Scientist: The target is DnaJ homolog subfamily C member 21, from Rhabditida: MLLTFICSPNTFFLFEKYHRGGFEPKMTRREAAMILGLPATAKPNRIKEAHKRIMIANHPDRGGSPYLAAKINEAKDLLESSKS

The starting nanobody, numbered sequentially like the target, is: QVQLVETGGGLVQAGGSLRLSCVASGGNFSILIAGWFRQAPGKERDFVAGIFVNVGRTYYQDSVKGRFTISRDNAKNTVYLQMNSLKPEDTAVYYCKAIVIDLDDLDDIYDVWGRGTLVTVSS

Backbone model:
Amino acid sequence: MLLTFICSPNTFFLFEKYHRGGFEPKMTRREAAMILGLPATAKPNRIKEAHKRIMIANHPDRGGSPYLAAKINEAKDLLESSKS
Amino acid sequence: QVQLVETGGGLVQAGGSLRLSCVASGGNFSILIAGWFRQAPGKERDFVAGIFVNVGRTYYQDSVKGRFTISRDNAKNTVYLQMNSLKPEDTAVYYCKAIVIDLDDLDDIYDVWGRGTLVTVSS
Repeated sequence: MLLTFICSPNTFFLFEKYHRGGFEPKMTRREAAMILGLPATAKPNRIKEAHKRIMIANHPDRGGSPYLAAKINEAKDLLESSKS
Repeated sequence: QVQLVETGGGLVQAGGSLRLSCVASGGNFSILIAGWFRQAPGKERDFVAGIFVNVGRTYYQDSVKGRFTISRDNAKNTVYLQMNSLKPEDTAVYYCKAIVIDLDDLDDIYDVWGRGTLVTVSS
């Protein structure tokens, strides 16, 4: 059943973008909050401010990684999801 | 302000192993993200491995995947890089970087670099 994971849109996207030869579990809202250093109940303005500060710290001019930046952005997008 | 100190570098024969340590100290902080980078002579500093410390998820450059393992010990504020099956092309100065949050000022998120530790892999 390995090929069924490769055909999944979500698995293929994560597989192609950040991993080779393996699968990354889908990020949860709890994990996203922990990545941003926030409680799970953080308000939208707190999410935006934490994300901004972490992205500055991971900026390419300061030796940041585009790979880590993508994960930090994914965390912000998940926490700001309109699914309530 | 937080300081990072790398140890464990040295000279090793091709095929050998080394374990690097990065100890963070200096104040009341939490590490959000840590990573290892390397710079070979005449080259730019390259990402090697990273870890989101709170969740334990790890990420690797393709050329080290399967040979290097990043890990952490949160009780010791330490991040490790286990390097196995070393090749001459792994020769570089290895740098630890951390993105930290000041637990006395939760708006204060910043990055810090270690001074580096030299790894030389002889053929």

Colleague: All structures and binding changes here are computed, not measured, and come from a structure prediction model and its interface score for each variant.

Scientist: The first design swaps tyrosine 59 to glutamate in CDR2 and aspartate 107 to asparagine in CDR3. Tyr59 hydrogen-bonds to target Glu24 and rests on Tyr67 and Lys71, while residue 107's backbone bonds to target Arg53. What happens?

Colleague: A large predicted gain makes this the current lead. Asn107 keeps the backbone bond, and Glu59 lies against target Leu68 and Lys71. Its charge may suit that lysine, despite Glu24 nearby, but neither swap is tested alone.

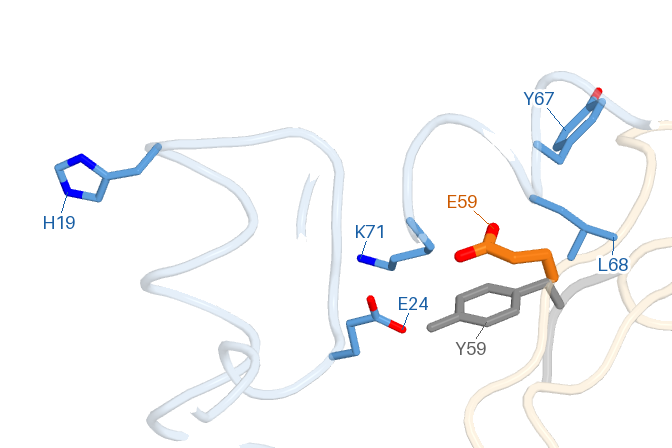
Tyrosine 59 to glutamate near target Glu24, Tyr67, Leu68 and Lys71, with old side chains gray, new ones orange and target residues blue. In every panel, a dashed line is a polar contact in that particular model; a bond that most other predictions lack is treated as absent in the text.

Scientist: What about isoleucine 33 to phenylalanine, arginine 57 to leucine and aspartate 111 to glycine? Ile33 touches target Leu68 and Ile72, Arg57 forms salt bridges with target Glu24 and Glu31, and Asp111 with target Arg62.

Colleague: The modelled interaction gets much weaker, and no reliable placement emerges. Removing the charges behind those salt bridges is a plausible cause.

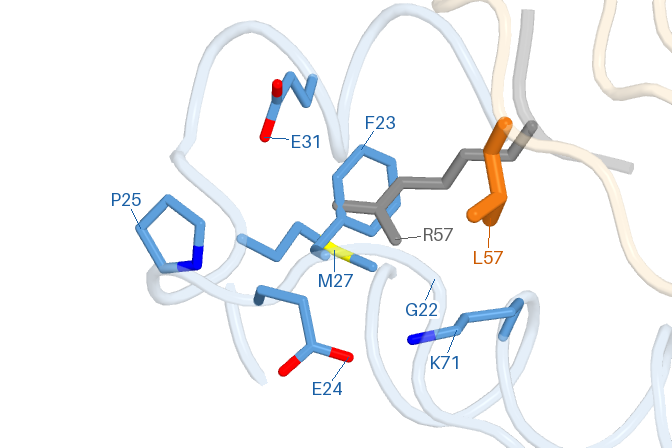
Arginine 57 to leucine near target Glu24, Pro25, Met27 and Glu31.

Scientist: Take asparagine 54 to leucine, arginine 57 to isoleucine and glutamate 59 to tyrosine. Asn54 bonds to target Met34's backbone, Arg57 holds the target's glutamates, and Glu59 meets its Leu68 and Lys71.

Colleague: That is far inferior by the score. Leu54 touches Met34 without the bond, Tyr59 keeps similar packing, and Ile57 finds no stable partner. The acidic patch probably needs arginine's charge and reach.

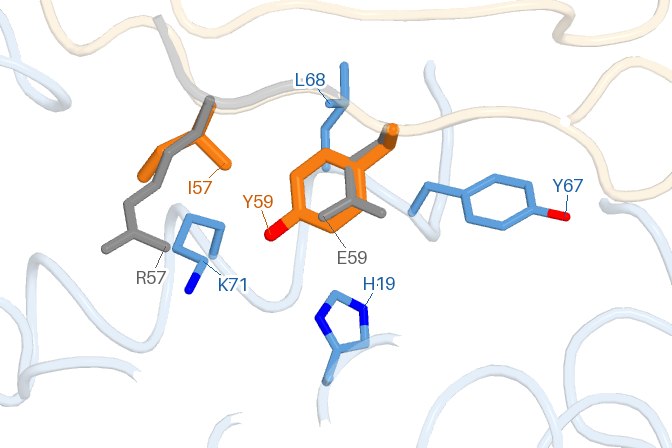
Glutamate 59 to tyrosine and arginine 57 to isoleucine near target Tyr67, Leu68 and Lys71, with the old binder overlaid on the new pose.

Scientist: And glutamate 59 to leucine with lysine 97 to leucine? Glu59 sits by target Lys71, and CDR3's Lys97 bonds to the backbone of target Ala57 and Arg62.

Colleague: The pair is expected to hurt badly. Leu59 still covers target Leu68 and Lys71, but Leu97 only grazes Leu68. Leucine cannot donate side-chain hydrogen bonds, which likely contributes.

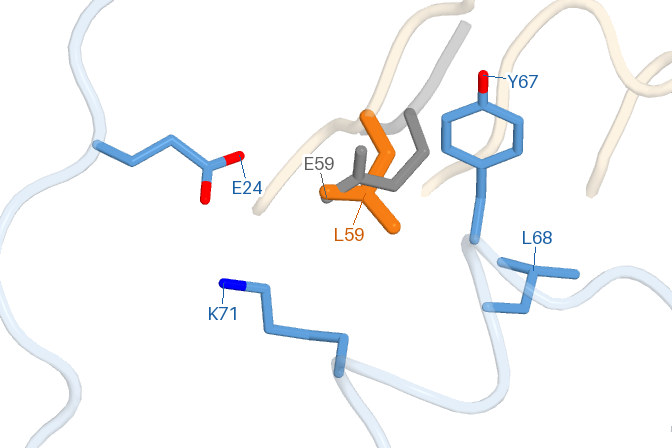
Glutamate 59 to leucine near target Glu24, Tyr67, Leu68 and Lys71.

Scientist: How about isoleucine 33 to phenylalanine, lysine 97 to methionine and asparagine 107 to glutamate? The originals contact, respectively, the target's Leu68 and Ile72, its Ala57 and Arg62 backbone, and its Arg53.

Colleague: A large predicted loss follows, with no trustworthy pose to inspect. Methionine lacks lysine's bonding amine, and phenylalanine may be too bulky, but these are inferences.

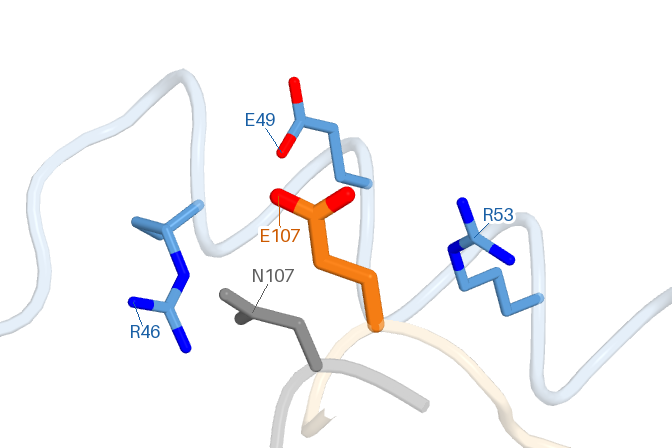
Asparagine 107 to glutamate near target Arg46, Glu49 and Arg53.

Scientist: Consider serine 30 to arginine and isoleucine 31 to arginine in CDR1, plus leucine 106 to glutamate in CDR3. None touches the target consistently.

Colleague: These are superior by the score and join the current lead. Arg30 brushes target Gly37, while the others stay clear, so contacts don't explain the gain.

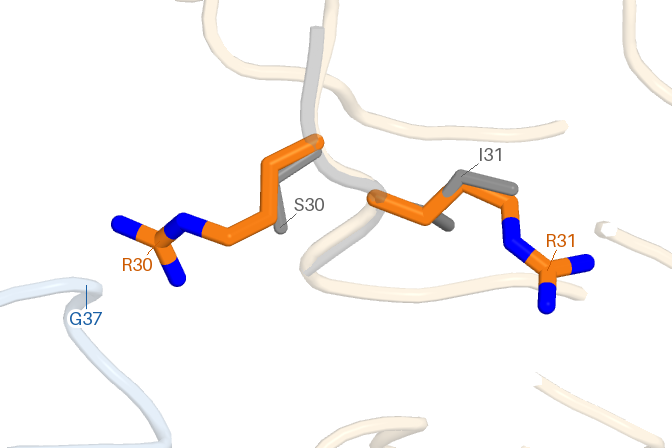
Serine 30 to arginine and isoleucine 31 to arginine near target Gly37.

Scientist: What of asparagine 54 to glycine, glutamate 59 to tyrosine and asparagine 107 to aspartate? They currently meet the target at Met34, at Tyr67, Leu68 and Lys71, and at Arg53, respectively.

Colleague: The modelled interaction weakens sharply. Asp107 gains a salt bridge with target Arg46, but Gly54 hardly reaches Met34 and Tyr59 loses Lys71. Binder Leu32 and Ile33 also lose hydrophobic contacts, which may outweigh the new bridge.

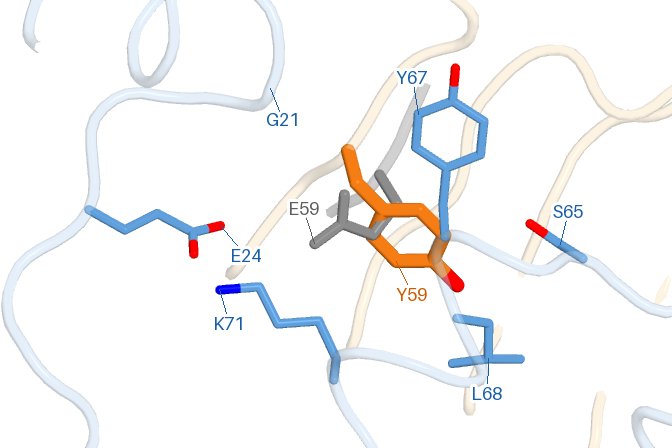
Glutamate 59 to tyrosine near target Glu24, Tyr67, Leu68 and Lys71.

Scientist: Suppose we swap leucine 32 to isoleucine and aspartate 111 to methionine. Leu32 rests on target Ile54, and Asp111 touches target Ala57 and pairs with Arg62.

Colleague: The predicted loss is large. Ile32 keeps Ile54 and adds target Gly37, while Met111 keeps only Ala57. The missing salt bridge is one likely cost.

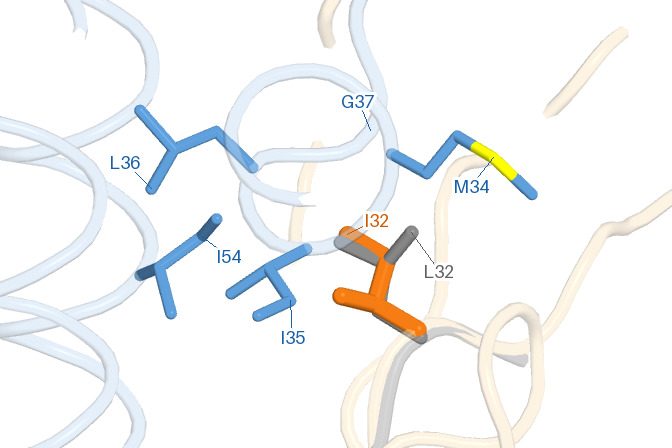
Leucine 32 to isoleucine near target Gly37 and Ile54.

Scientist: And phenylalanine 52 to serine with valine 55 to isoleucine, in CDR2? Phe52 nestles among target Ile35, Leu68, Lys71 and Ile72, and Val55 against target Glu31, Met34 and Ile35.

Colleague: This is expected to hurt greatly. The nanobody adopts another pose, with both residues near target Pro60. Small, polar serine presumably cannot anchor it in the hydrophobic patch between the helices.

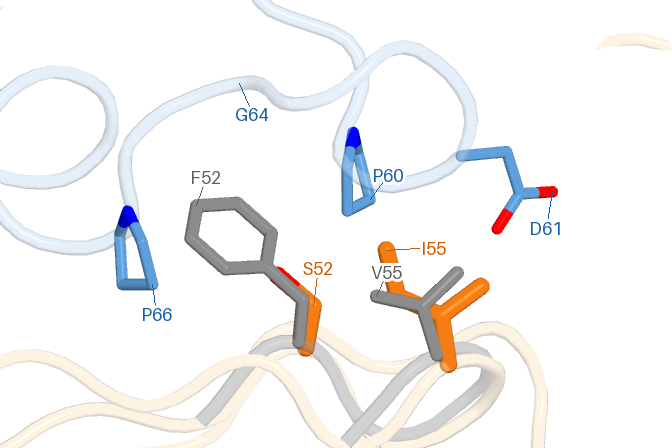
Phenylalanine 52 to serine and valine 55 to isoleucine near target Pro60 and Asp61, with the old binder overlaid on the new pose.

Scientist: What about phenylalanine 52 to tyrosine, tyrosine 110 to arginine and aspartate 111 to glutamate? Phe52 fills that patch, Tyr110 skims target Ala57, and Asp111 contacts Ala57 and Arg62.

Colleague: By the score, it is far inferior. Tyr52 bonds to target Leu68's backbone but loses Ile72. Arg110 still skims Ala57, and Glu111 keeps the salt bridge but leaves Ala57. The hydroxyl may fit poorly among hydrophobic side chains.

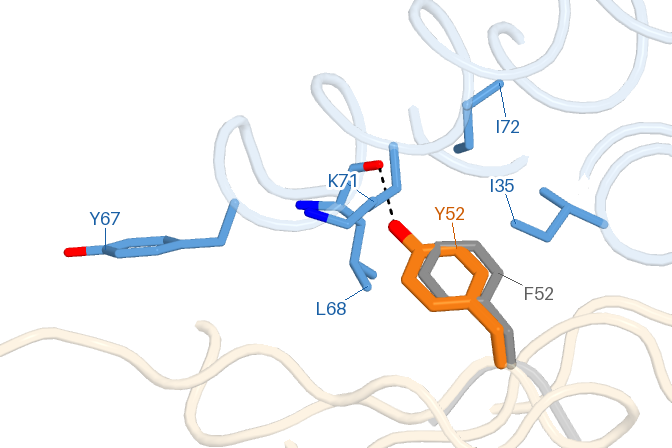
Phenylalanine 52 to tyrosine near target Ile35, Leu68, Lys71 and Ile72.

Scientist: Take glutamate 59 to glutamine, isoleucine 99 to leucine and isoleucine 109 to arginine. Glu59 borders target Lys71. In CDR3, Ile99 covers target Ala57 and Asn58, and Ile109 covers target Arg53 and Ile54.

Colleague: The modelled interaction becomes far weaker. Gln59 loses Lys71, and Leu99 trades Asn58 for Ile54. Arg109 bonds to the backbone of target Leu36 and Gly37 but approaches target Arg46, which may repel it.

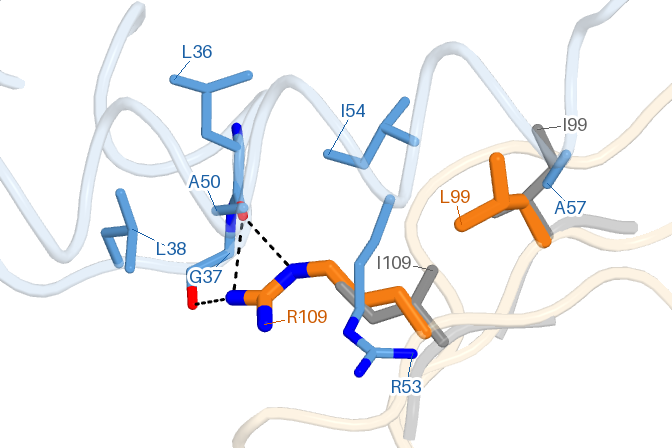
Isoleucine 109 to arginine and isoleucine 99 to leucine near target Leu36, Gly37, Arg53, Ile54 and Ala57.

Scientist: How do asparagine 28 to threonine, alanine 34 to methionine and aspartate 108 to serine fare? Only Asp108 reaches the target, lightly, at Arg53.

Colleague: They bring a predicted gain and enter the current lead. Ser108 still grazes Arg53, and the others make no lasting contact. Binder Asn54 and Asn107 actually lose contacts, so the interface offers no clear explanation.

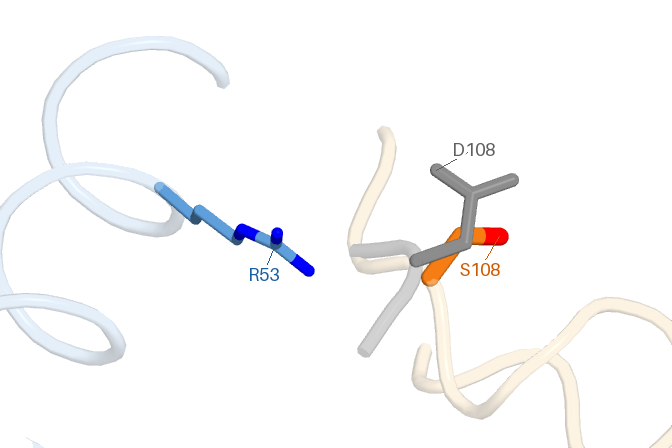
Aspartate 108 to serine near target Arg53.

Scientist: What of leucine 32 to isoleucine, glycine 50 to alanine and tyrosine 110 to asparagine? Leu32 lies on target Ile54, while Gly50 and Tyr110 just reach target Leu68 and Ala57.

Colleague: Together they are expected to hurt considerably. Ile32 adds target Gly37, Ala50 presses on Leu68, and Asn110 loses touch. Binder Val55 leaves target Ile35, so the added methyl may nudge CDR2 aside.

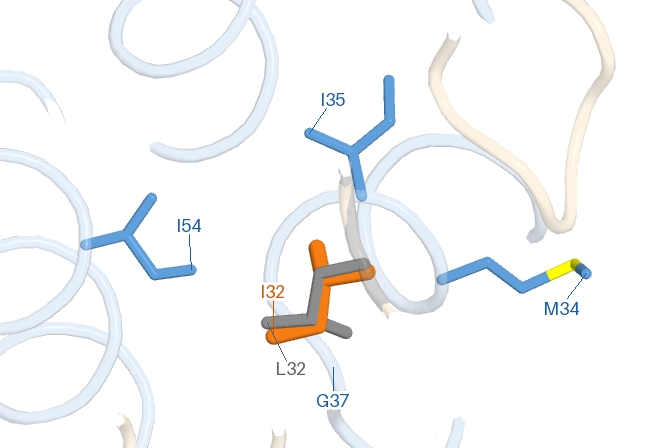
Leucine 32 to isoleucine near target Met34, Ile35, Gly37 and Ile54.

Scientist: And phenylalanine 52 to leucine with glutamate 59 to tryptophan? Phe52 occupies the hydrophobic patch, and Glu59 now forms a salt bridge with target Lys71.

Colleague: That gives a large predicted loss. Leu52 retains only target Ile35, and Trp59 lies on target Tyr67, Leu68 and Lys71 without the bridge. Both an underfilled patch and the lost charge could matter.

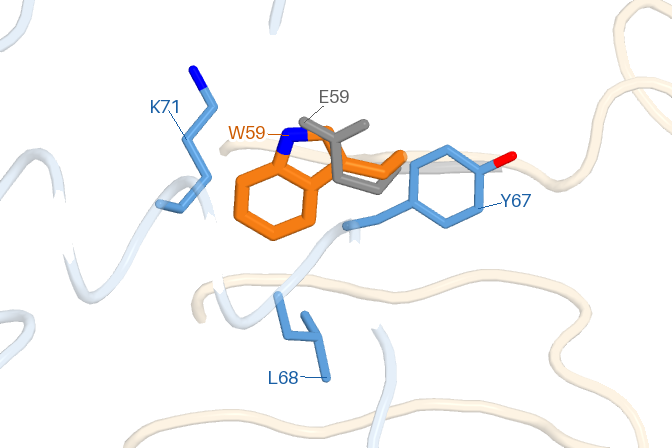
Glutamate 59 to tryptophan near target Tyr67, Leu68 and Lys71, with the old binder overlaid on the new pose.

Scientist: Consider tyrosine 110 to methionine and aspartate 111 to tryptophan. Both originals touch target Ala57, Tyr110 only faintly, and Asp111 pairs with target Arg62.

Colleague: This design is inferior by the score. Met110 has no stable contact. Trp111 leans on Ala57 and Arg62, but the salt bridge goes, as does binder Trp113's bond to Arg62's backbone. Packing seems to compensate only partly.

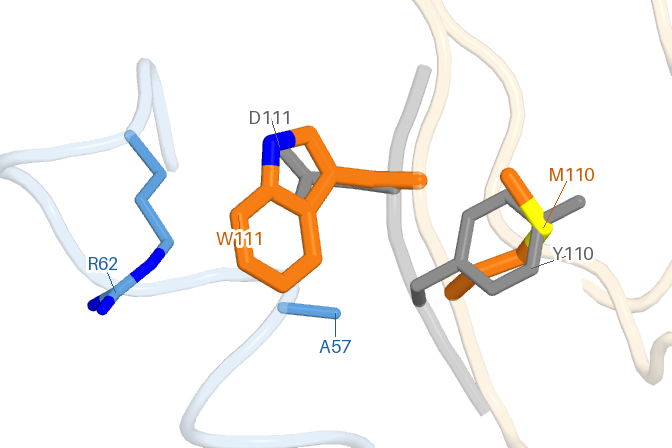
Aspartate 111 to tryptophan and tyrosine 110 to methionine near target Ala57 and Arg62.

Scientist: Suppose we swap valine 55 to methionine, arginine 57 to isoleucine and serine 108 to threonine. Val55 meets target Glu31, Met34 and Ile35, Arg57 grips target Glu24 and Glu31, and Ser108 brushes target Arg53.

Colleague: The modelled interaction gets much weaker. Met55 and Thr108 keep the same partners, while Ile57 touches only target Phe23. Losing arginine's salt bridges and backbone bonds is the likeliest reason.

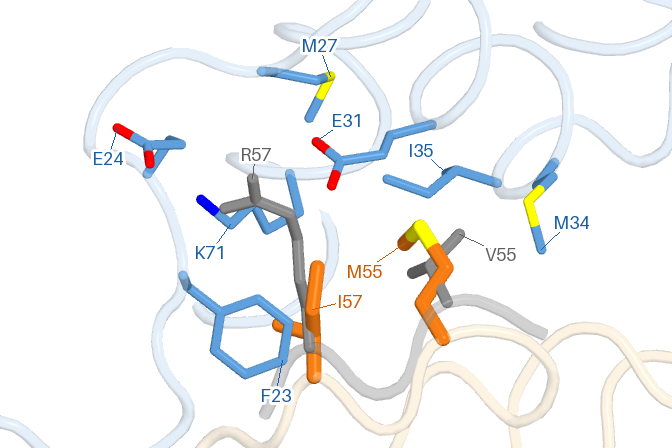
Arginine 57 to isoleucine and valine 55 to methionine near target Phe23, Glu24, Glu31, Met34 and Ile35.

Scientist: What about phenylalanine 52 to tyrosine with valine 55 to leucine? Both touch target Ile35, with Phe52 extending to Leu68, Lys71 and Ile72, and Val55 to Glu31 and Met34.

Colleague: The prediction is a large loss. Tyr52 again gains the Leu68 backbone bond and loses Ile72. Leu55 keeps its partners, but binder Arg57 lets go of target Pro25, Met27 and Glu31. Extra bulk may displace the loop.

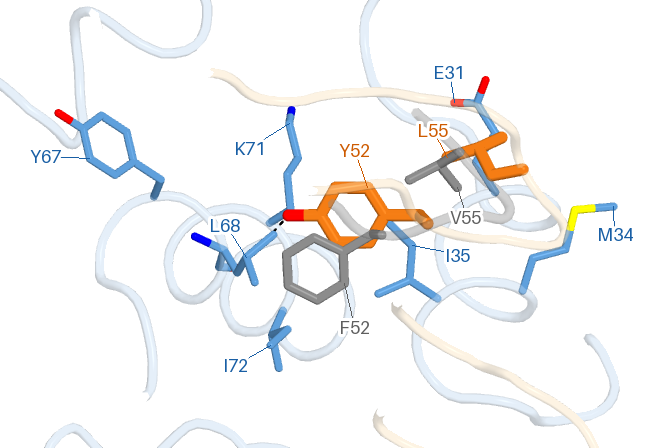
Phenylalanine 52 to tyrosine and valine 55 to leucine near target Glu31, Met34, Ile35, Leu68 and Ile72.

Scientist: Which design is best overall?

Colleague: The current lead, carrying Thr28, Arg30, Arg31, Met34, Glu59, Glu106, Asn107 and Ser108, is far superior to the start by the score, with a confidently predicted interface: QVQLVETGGGLVQAGGSLRLSCVASGGTFRRLIMGWFRQAPGKERDFVAGIFVNVGRTEYQDSVKGRFTISRDNAKNTVYLQMNSLKPEDTAVYYCKAIVIDLDDENSIYDVWGRGTLVTVSS

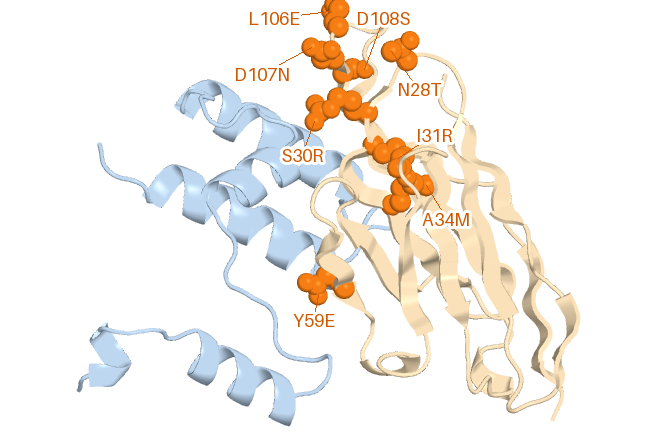
The final complex, with the target pale blue, the binder pale orange and side chains that differ from the start as orange spheres.

Scientist: So what does this target want from a binder?

Colleague: The predictions favor hydrophobic packing bordered by matched charges, though swaps always come in groups, so individual roles are inferred. Binder Phe52, flanked by Ile33 and compact Val55, covers target Ile35, Leu68 and Ile72. Binder Arg57, Glu59 and Asp111 complement the target's Glu24 and Glu31, its Lys71 and its Arg62, respectively, while binder Lys97 donates bonds to the target backbone. Aliphatic Leu32, Ile99 and Ile109 on the binder cover the target helix from Arg53 to Asn58, and framework Phe37, Phe47 and Trp113 rest along the target's Gly63 to Leu68 stretch.

The predictions argue against neutralizing those charges, replacing the binder's Phe52, enlarging its Val55 or putting positive charge near target Arg46. They leave more freedom at loop positions with little or no target contact.